Biochemist: The target is a plasmid stabilization system protein from Bacteroidales: MKTKIVWSEPALNELVLIYQYLLDNTSIAIAKGIIEDVLNTKQIESFPQSGTIESNLKKSGKEYRYILRGHNKYKIIYRITSTVIYITDVFDCRKDPSSMKK

The starting nanobody, numbered sequentially, is: EVQLVESGGGLVQPGGSLRLSCAASRFTLRGLNLYWVRQAPGKGLEWVSEISDDGGTTKYPDSVKGRFTISRDNAKNTLYLQMNSLRPEDTAVYYCAANPGVPGFRLGGNQFAYRGQGTLVTVSS

Co-folded model of the target and the binder:
Amino acid sequence: MKTKIVWSEPALNELVLIYQYLLDNTSIAIAKGIIEDVLNTKQIESFPQSGTIESNLKKSGKEYRYILRGHNKYKIIYRITSTVIYITDVFDCRKDPSSMKK
Amino acid sequence: EVQLVESGGGLVQPGGSLRLSCAASRFTLRGLNLYWVRQAPGKGLEWVSEISDDGGTTKYPDSVKGRFTISRDNAKNTLYLQMNSLRPEDTAVYYCAANPGVPGFRLGGNQFAYRGQGTLVTVSS
Repeated sequence: MKTKIVWSEPALNELVLIYQYLLDNTSIAIAKGIIEDVLNTKQIESFPQSGTIESNLKKSGKEYRYILRGHNKYKIIYRITSTVIYITDVFDCRKDPSSMKK
Repeated sequence: EVQLVESGGGLVQPGGSLRLSCAASRFTLRGLNLYWVRQAPGKGLEWVSEISDDGGTTKYPDSVKGRFTISRDNAKNTLYLQMNSLRPEDTAVYYCAANPGVPGFRLGGNQFAYRGQGTLVTVSS
């Protein structure tokens, strides 16, 4: 039985900002393809422990993990609970890690 | 900074009509799927309309189908909801919402990238 994925409001806001950027800098087809890849949570649903531990969030007291999407430009940051998996951020790998959302 | 602002709510008698507007500031609605959702007193969010990023597809639940019409004007960066034949059960705070125009960004509760502050619609005699 697969665990339910829940996207935080900040993570969804980041997706919209990323999408707006891609629309301005690539074709709509490329932009949609990248966002569709970022939204693909099948790996996390099937194998929640497969993501890399996010060392930049260790001090939170919670274990955060990530997978890479969008040609490895974006971290999909998540944490696992007993009932759901929360996607807490979609983080552009070129930005300062201090801006990561929990 | 980035804001969705709803307007056009108010008090209307059963059978009446209202037209809601949602204006976006500091970002474009272009490329986004747009939604109207509502929250009746003491209840959770209920999806009431969806329009695709290009305007080619609109969707409604059975509870409002045939009475509500969603539309968008990308040039004015505005979303609309025409509500006709209003009933007391349509009383709610109405919010506009937005997600990227890609598969997998379908509605459901609180899974929206942006949501406005809401406008109150009261349908009462």

All structures and binding outcomes here are computed rather than measured.

What does Arg30→Ser do in the nanobody?

Structural biologist: Predicted binding is weaker, so the starting design remains the parent. Arg30, in CDR1, only grazes target Gln20 and Leu23, which hardly explains the loss, and the serine mutant cannot be placed reliably.

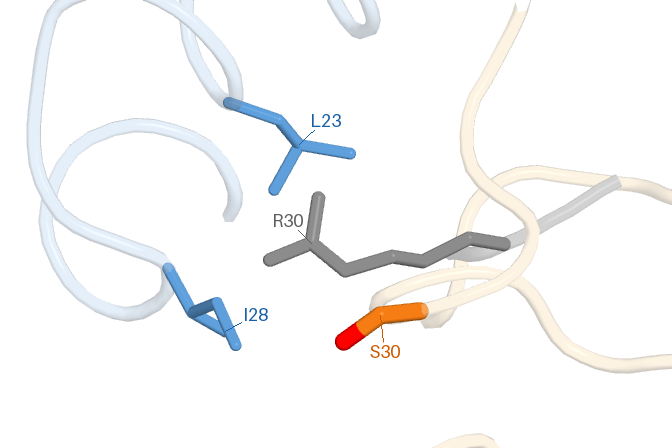
Arg30→Ser near target Leu23 and Ile28, with the old side chain gray, the new one orange and target residues blue. These views use one predicted model apiece and draw its polar contacts as dashes; the description keeps to bonds found in a majority of the models.

Biochemist: And Gly31→Arg?

Structural biologist: Computed binding goes up, and this becomes the parent. The backbone hydrogen bond to target Tyr19 remains, while the new side chain lies against target Tyr19, Leu23 and Ile28. Arginine's long aliphatic stem probably contributes enough packing to outweigh the like charge of target Lys32 nearby.

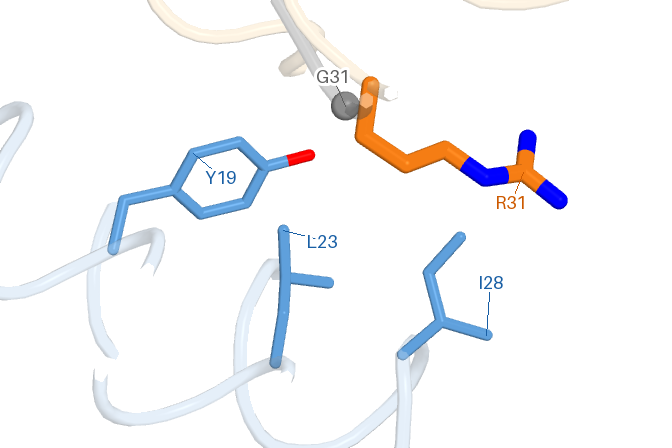
Gly31→Arg beside target Tyr19, Leu23 and Ile28.

Biochemist: What about Gly108→Pro in CDR3?

Structural biologist: It is computed to be unfavorable and is dropped. Glycine has no lasting contact, and proline merely brushes target Ile5, perhaps restricting the loop for little return.

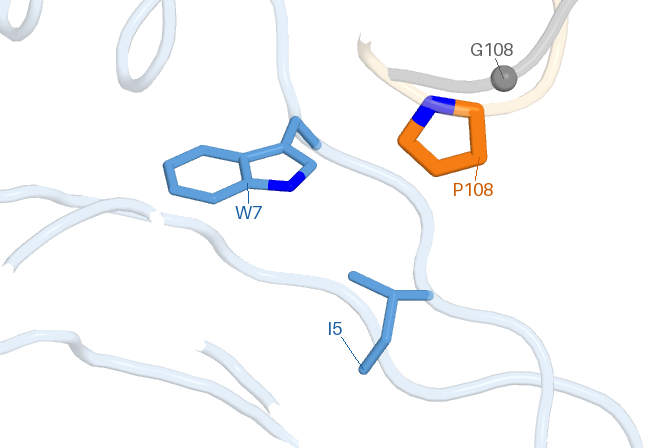
Gly108→Pro near target Ile5 and Trp7.

Biochemist: How does Leu32→Asp/Gly101→Ser/Phe112→Tyr fare?

Structural biologist: Predicted binding is far weaker, with no dependable pose. In the parent, Leu32 rests on target Val16 and Tyr19, Gly101's backbone hydrogen-bonds to target Lys32, and Phe112 skims target Leu12. A charge in leucine's hydrophobic spot is a plausible cause, though the mutations are not separated.

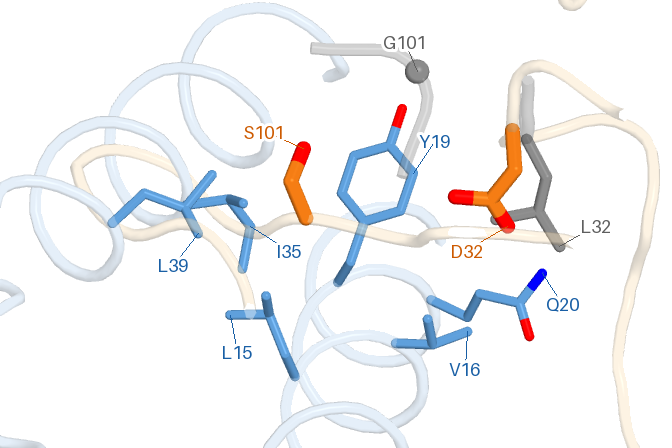
Leu32→Asp/Gly101→Ser laid onto the parent's pose, with target Leu15, Val16, Tyr19, Gln20, Ile35 and Leu39.

Biochemist: And Leu32→Asp/Tyr114→Pro?

Structural biologist: The pair is predicted to destabilize the complex greatly, leaving its arrangement uncertain. Besides leucine, it removes the ring covering target Asn13 and Val16. Two large losses now share Asp32, which casts suspicion on it without isolating it.

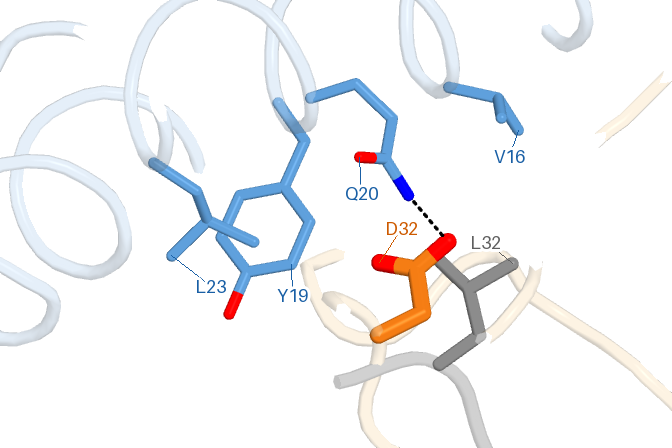
Leu32→Asp near target Val16, Tyr19, Gln20 and Leu23.

Biochemist: What happens with Arg31→Gly/Gly109→Pro/Asn110→Phe?

Structural biologist: Computed binding goes down, so Arg31 stays. Glycine keeps the backbone bond but gives up packing against target Tyr19, Leu23 and Ile28, and binder Pro100 loses target Ile35. Positions 109 and 110 make no persistent contact before or after, so the reversion is the likeliest cause.

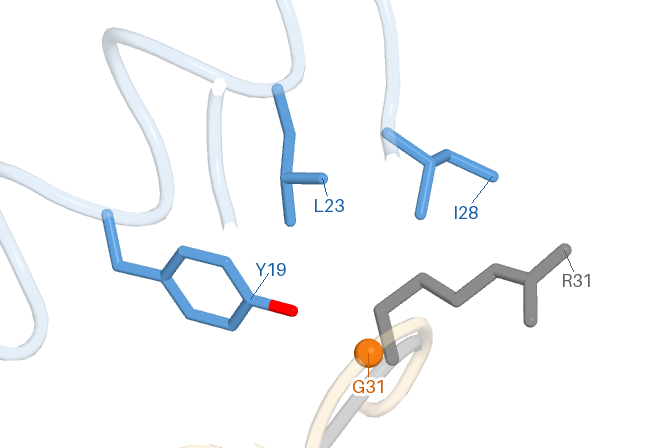
Arg31→Gly beside target Tyr19, Leu23 and Ile28.

Biochemist: Gly101→Arg on its own?

Structural biologist: It is computed to be strongly unfavorable, and no reliable pose emerges. Glycine brings its backbone close enough to bond with target Lys32. A bulky, positive side chain could both crowd that approach and repel the lysine.

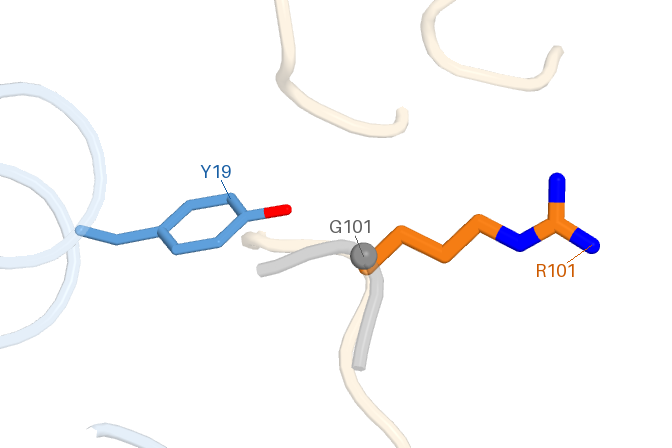
Gly101→Arg near target Tyr19.

Biochemist: What about Arg30→Tyr/Phe112→Met?

Structural biologist: Predicted binding is essentially unchanged, and the parent stays. Arg30's salt bridge to target Asp24, present in this parent, gives way to light tyrosine contact with target Leu23 and Ile28. Methionine, like phenylalanine, just reaches target Leu12. Elsewhere, binder Phe27, Pro103 and Phe105 gain packing while Leu107 loses it, so the changes may cancel.

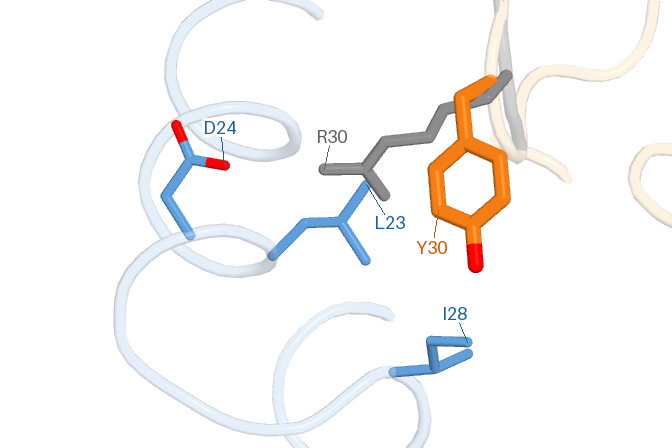
Arg30→Tyr near target Leu23, Asp24 and Ile28.

Biochemist: And Arg30→Asn/Pro100→Trp?

Structural biologist: That mutant is inferior by the score. Tryptophan keeps proline's contacts with target Leu15, Val16, Tyr19 and Ile35 and adds Leu39. However, the salt bridge to target Asp24 disappears, as does binder Gly101's bond to target Lys32. The extra hydrophobic reach apparently cannot repay those losses.

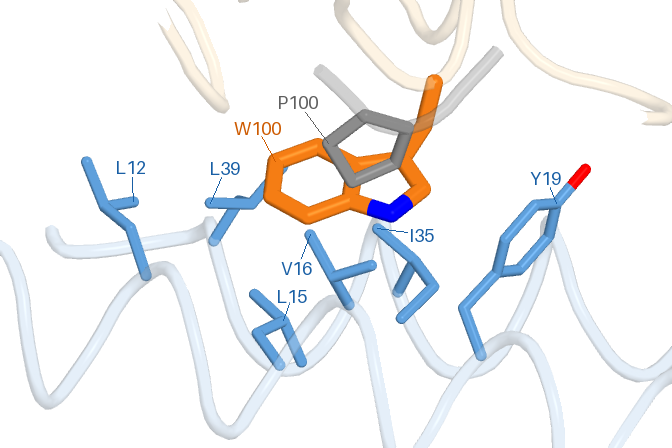
Pro100→Trp among target Leu12, Leu15, Val16, Tyr19, Ile35 and Leu39.

Biochemist: How about Arg31→Asn/Val102→Phe?

Structural biologist: Predicted binding is weaker. Valine contacts target Ile35, and phenylalanine extends that to Lys32, Glu36 and Leu39. But the shorter Asn31 holds only target Leu23, and the backbone bonds to target Tyr19 and Lys32 both vanish, which may outweigh the added packing.

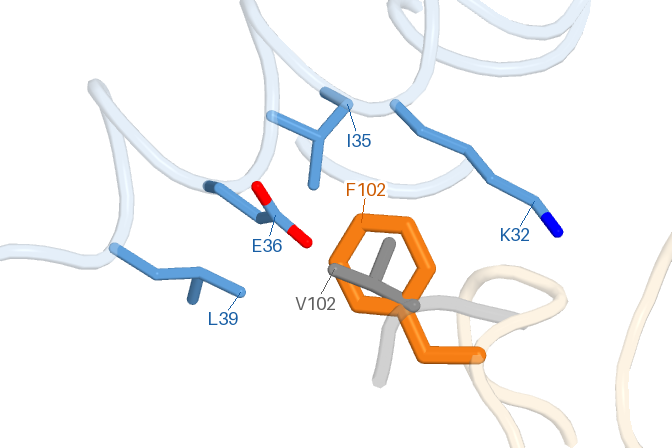
Val102→Phe beside target Lys32, Ile35, Glu36 and Leu39.

Biochemist: What does Phe27→Asn/Gly108→Pro/Tyr114→Phe do?

Structural biologist: It is predicted to stabilize the complex, and all three mutations carry forward. Pro108 now sits against Ile5 and Trp7 on the target's strand, and binder Gln111 gains target Val6. Phe114 keeps target Val16 but loses Asn13, while Asn27 gives up a faint contact with target Gln20. Pro108 alone was unfavorable, so either its effect depends on context or its companions compensate.

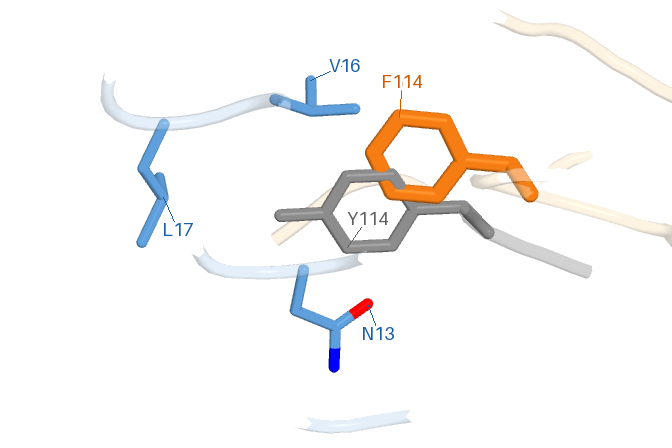
Tyr114→Phe near target Asn13, Val16 and Leu17.

Biochemist: And Thr28→Tyr/Asp53→Glu/Gly101→Tyr?

Structural biologist: Computed binding goes down sharply, with no trustworthy placement. Thr28 only grazes target Gln20 in the parent, whereas Asp53, in CDR2, and Gly101 both hold target Lys32. Glutamate keeps the salt bridge's charge but lengthens its reach. Bulk at 101 is my main suspect, given the arginine result.

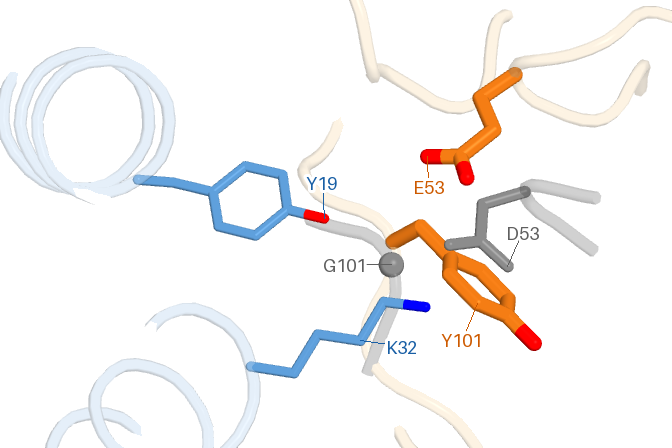
Gly101→Tyr/Asp53→Glu near target Tyr19 and Lys32.

Biochemist: Pro100→Asp alone?

Structural biologist: It is far inferior by the score, and its pose is unresolved. Proline nestles among target Leu15, Val16, Tyr19 and Ile35. A carboxylate would presumably pay heavily to shed water there, and the loop also loses proline's rigidity.

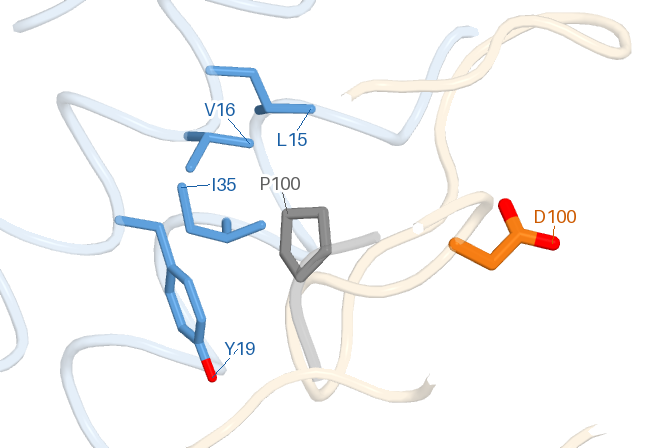
Pro100→Asp laid onto the parent's pose, with target Leu15, Val16, Tyr19 and Ile35.

Biochemist: What about Asn99→Leu/Asn110→Phe?

Structural biologist: Predicted binding is stronger, making this the parent. Neither CDR3 position contacts the target steadily before or after, so direct contacts do not explain it. Elsewhere, binder Thr28 and Arg30 gain backbone bonds to target Gln20 and Leu32 regains target Val16, while other contacts lapse, including Pro108's with target Ile5. An effect on loop shape is possible.

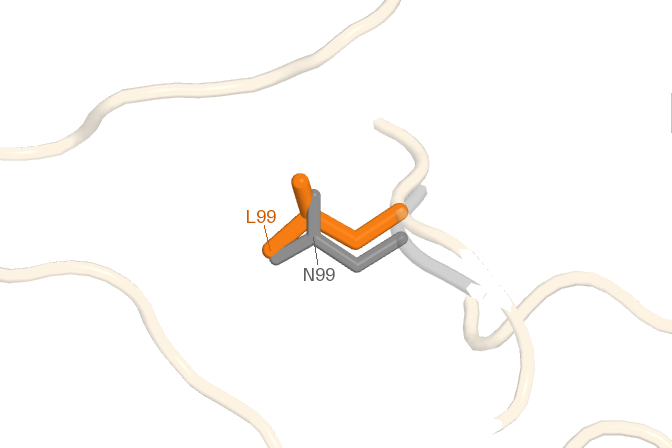
Asn99→Leu, with no target residue close enough to be drawn.

Biochemist: How does Arg31→Gln/Pro100→Glu fare?

Structural biologist: It is computed to be highly unfavorable and cannot be positioned with confidence. Glutamine replaces the arginine lying against target Tyr19 and Leu23, and glutamate brings charge to proline's hydrophobic site. Judging from aspartate, the latter could suffice.

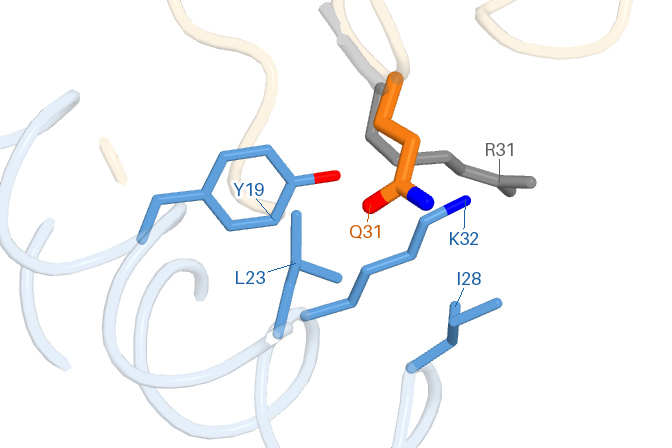
Arg31→Gln laid onto the parent's pose, with target Tyr19, Leu23, Ile28 and Lys32.

Biochemist: And Asp53→Tyr/Val102→Asp?

Structural biologist: Predicted binding is much weaker, without a credible pose. Tyrosine cannot replace the salt bridge to target Lys32. Valine lies against target Ile35 and Glu36, where aspartate would face a hydrophobic side chain and a like charge. Either mutation could be responsible.

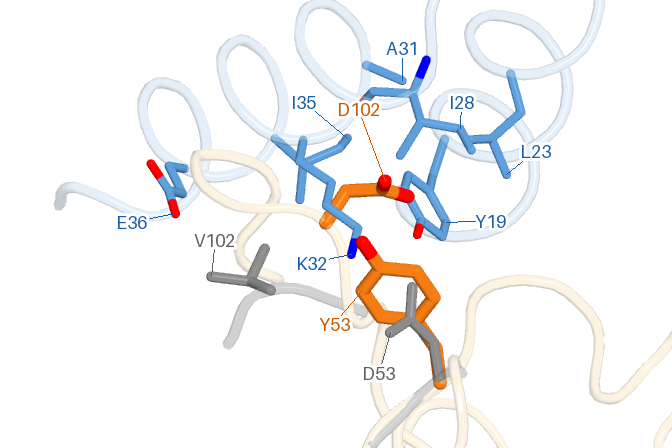
Val102→Asp/Asp53→Tyr laid onto the parent's pose, with target residues including Lys32, Ile35 and Glu36.

Biochemist: What of Thr28→His/Leu107→Phe/Phe114→Ala?

Structural biologist: Computed binding goes down steeply. Histidine preserves the backbone bond to target Gln20, although binder Arg30 loses its own. Phe107 lacks leucine's packing against target Trp7 and Leu12, and Ala114 leaves target Val16, only brushing Asn13. New contacts from binder Val2 and Asn27 apparently cannot compensate.

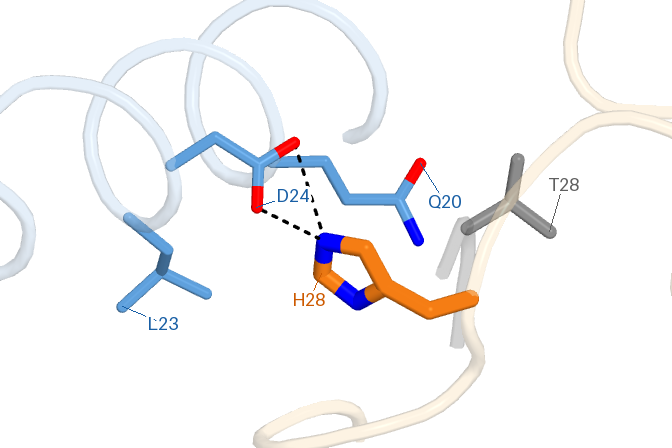
Thr28→His near target Gln20, Leu23 and Asp24, with the parent laid onto the new pose.

Biochemist: Which design is best overall?

Structural biologist: The one carrying Phe27→Asn/Gly31→Arg/Asn99→Leu/Gly108→Pro/Asn110→Phe/Tyr114→Phe. Its predicted binding is far stronger than the starting design's, with moderate confidence in the interface. Its sequence is: EVQLVESGGGLVQPGGSLRLSCAASRNTLRRLNLYWVRQAPGKGLEWVSEISDDGGTTKYPDSVKGRFTISRDNAKNTLYLQMNSLRPEDTAVYYCAALPGVPGFRLPGFQFAFRGQGTLVTVSS

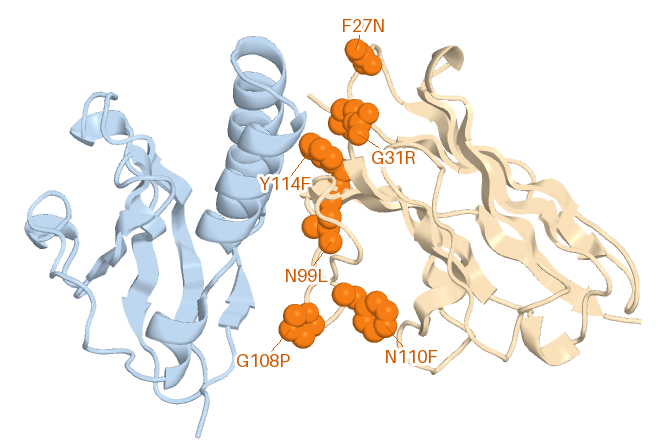
The final complex, with the target pale blue, the binder pale orange and side chains differing from the start as orange spheres.

Biochemist: So what does this target want from a binder?

Structural biologist: The predictions favor nonpolar cover for its helical face: binder Pro100 and Leu32 around target Val16 and Tyr19, flanked by Val102, Phe105 and Phe114. They favor a long side chain at binder 31, with arginine reaching target Tyr19 and Leu23, the only gain isolated by a single mutation. Near the target's strand, binder Leu107 covers Trp7, and Gln111 bonds to the target backbone.

Polar contacts complete the modelled site: binder Asp53 and the backbone of the small Gly101 hold target Lys32, while Thr28 and Arg30 bond to target Gln20 and Arg30 pairs with target Asp24.

The predictions disfavor acids at binder 100 and bulk at 101. Combined mutants also suggest avoiding acids at 32 and 102, loss of the ring at 114, and larger aromatics that add packing at the expense of backbone hydrogen bonds.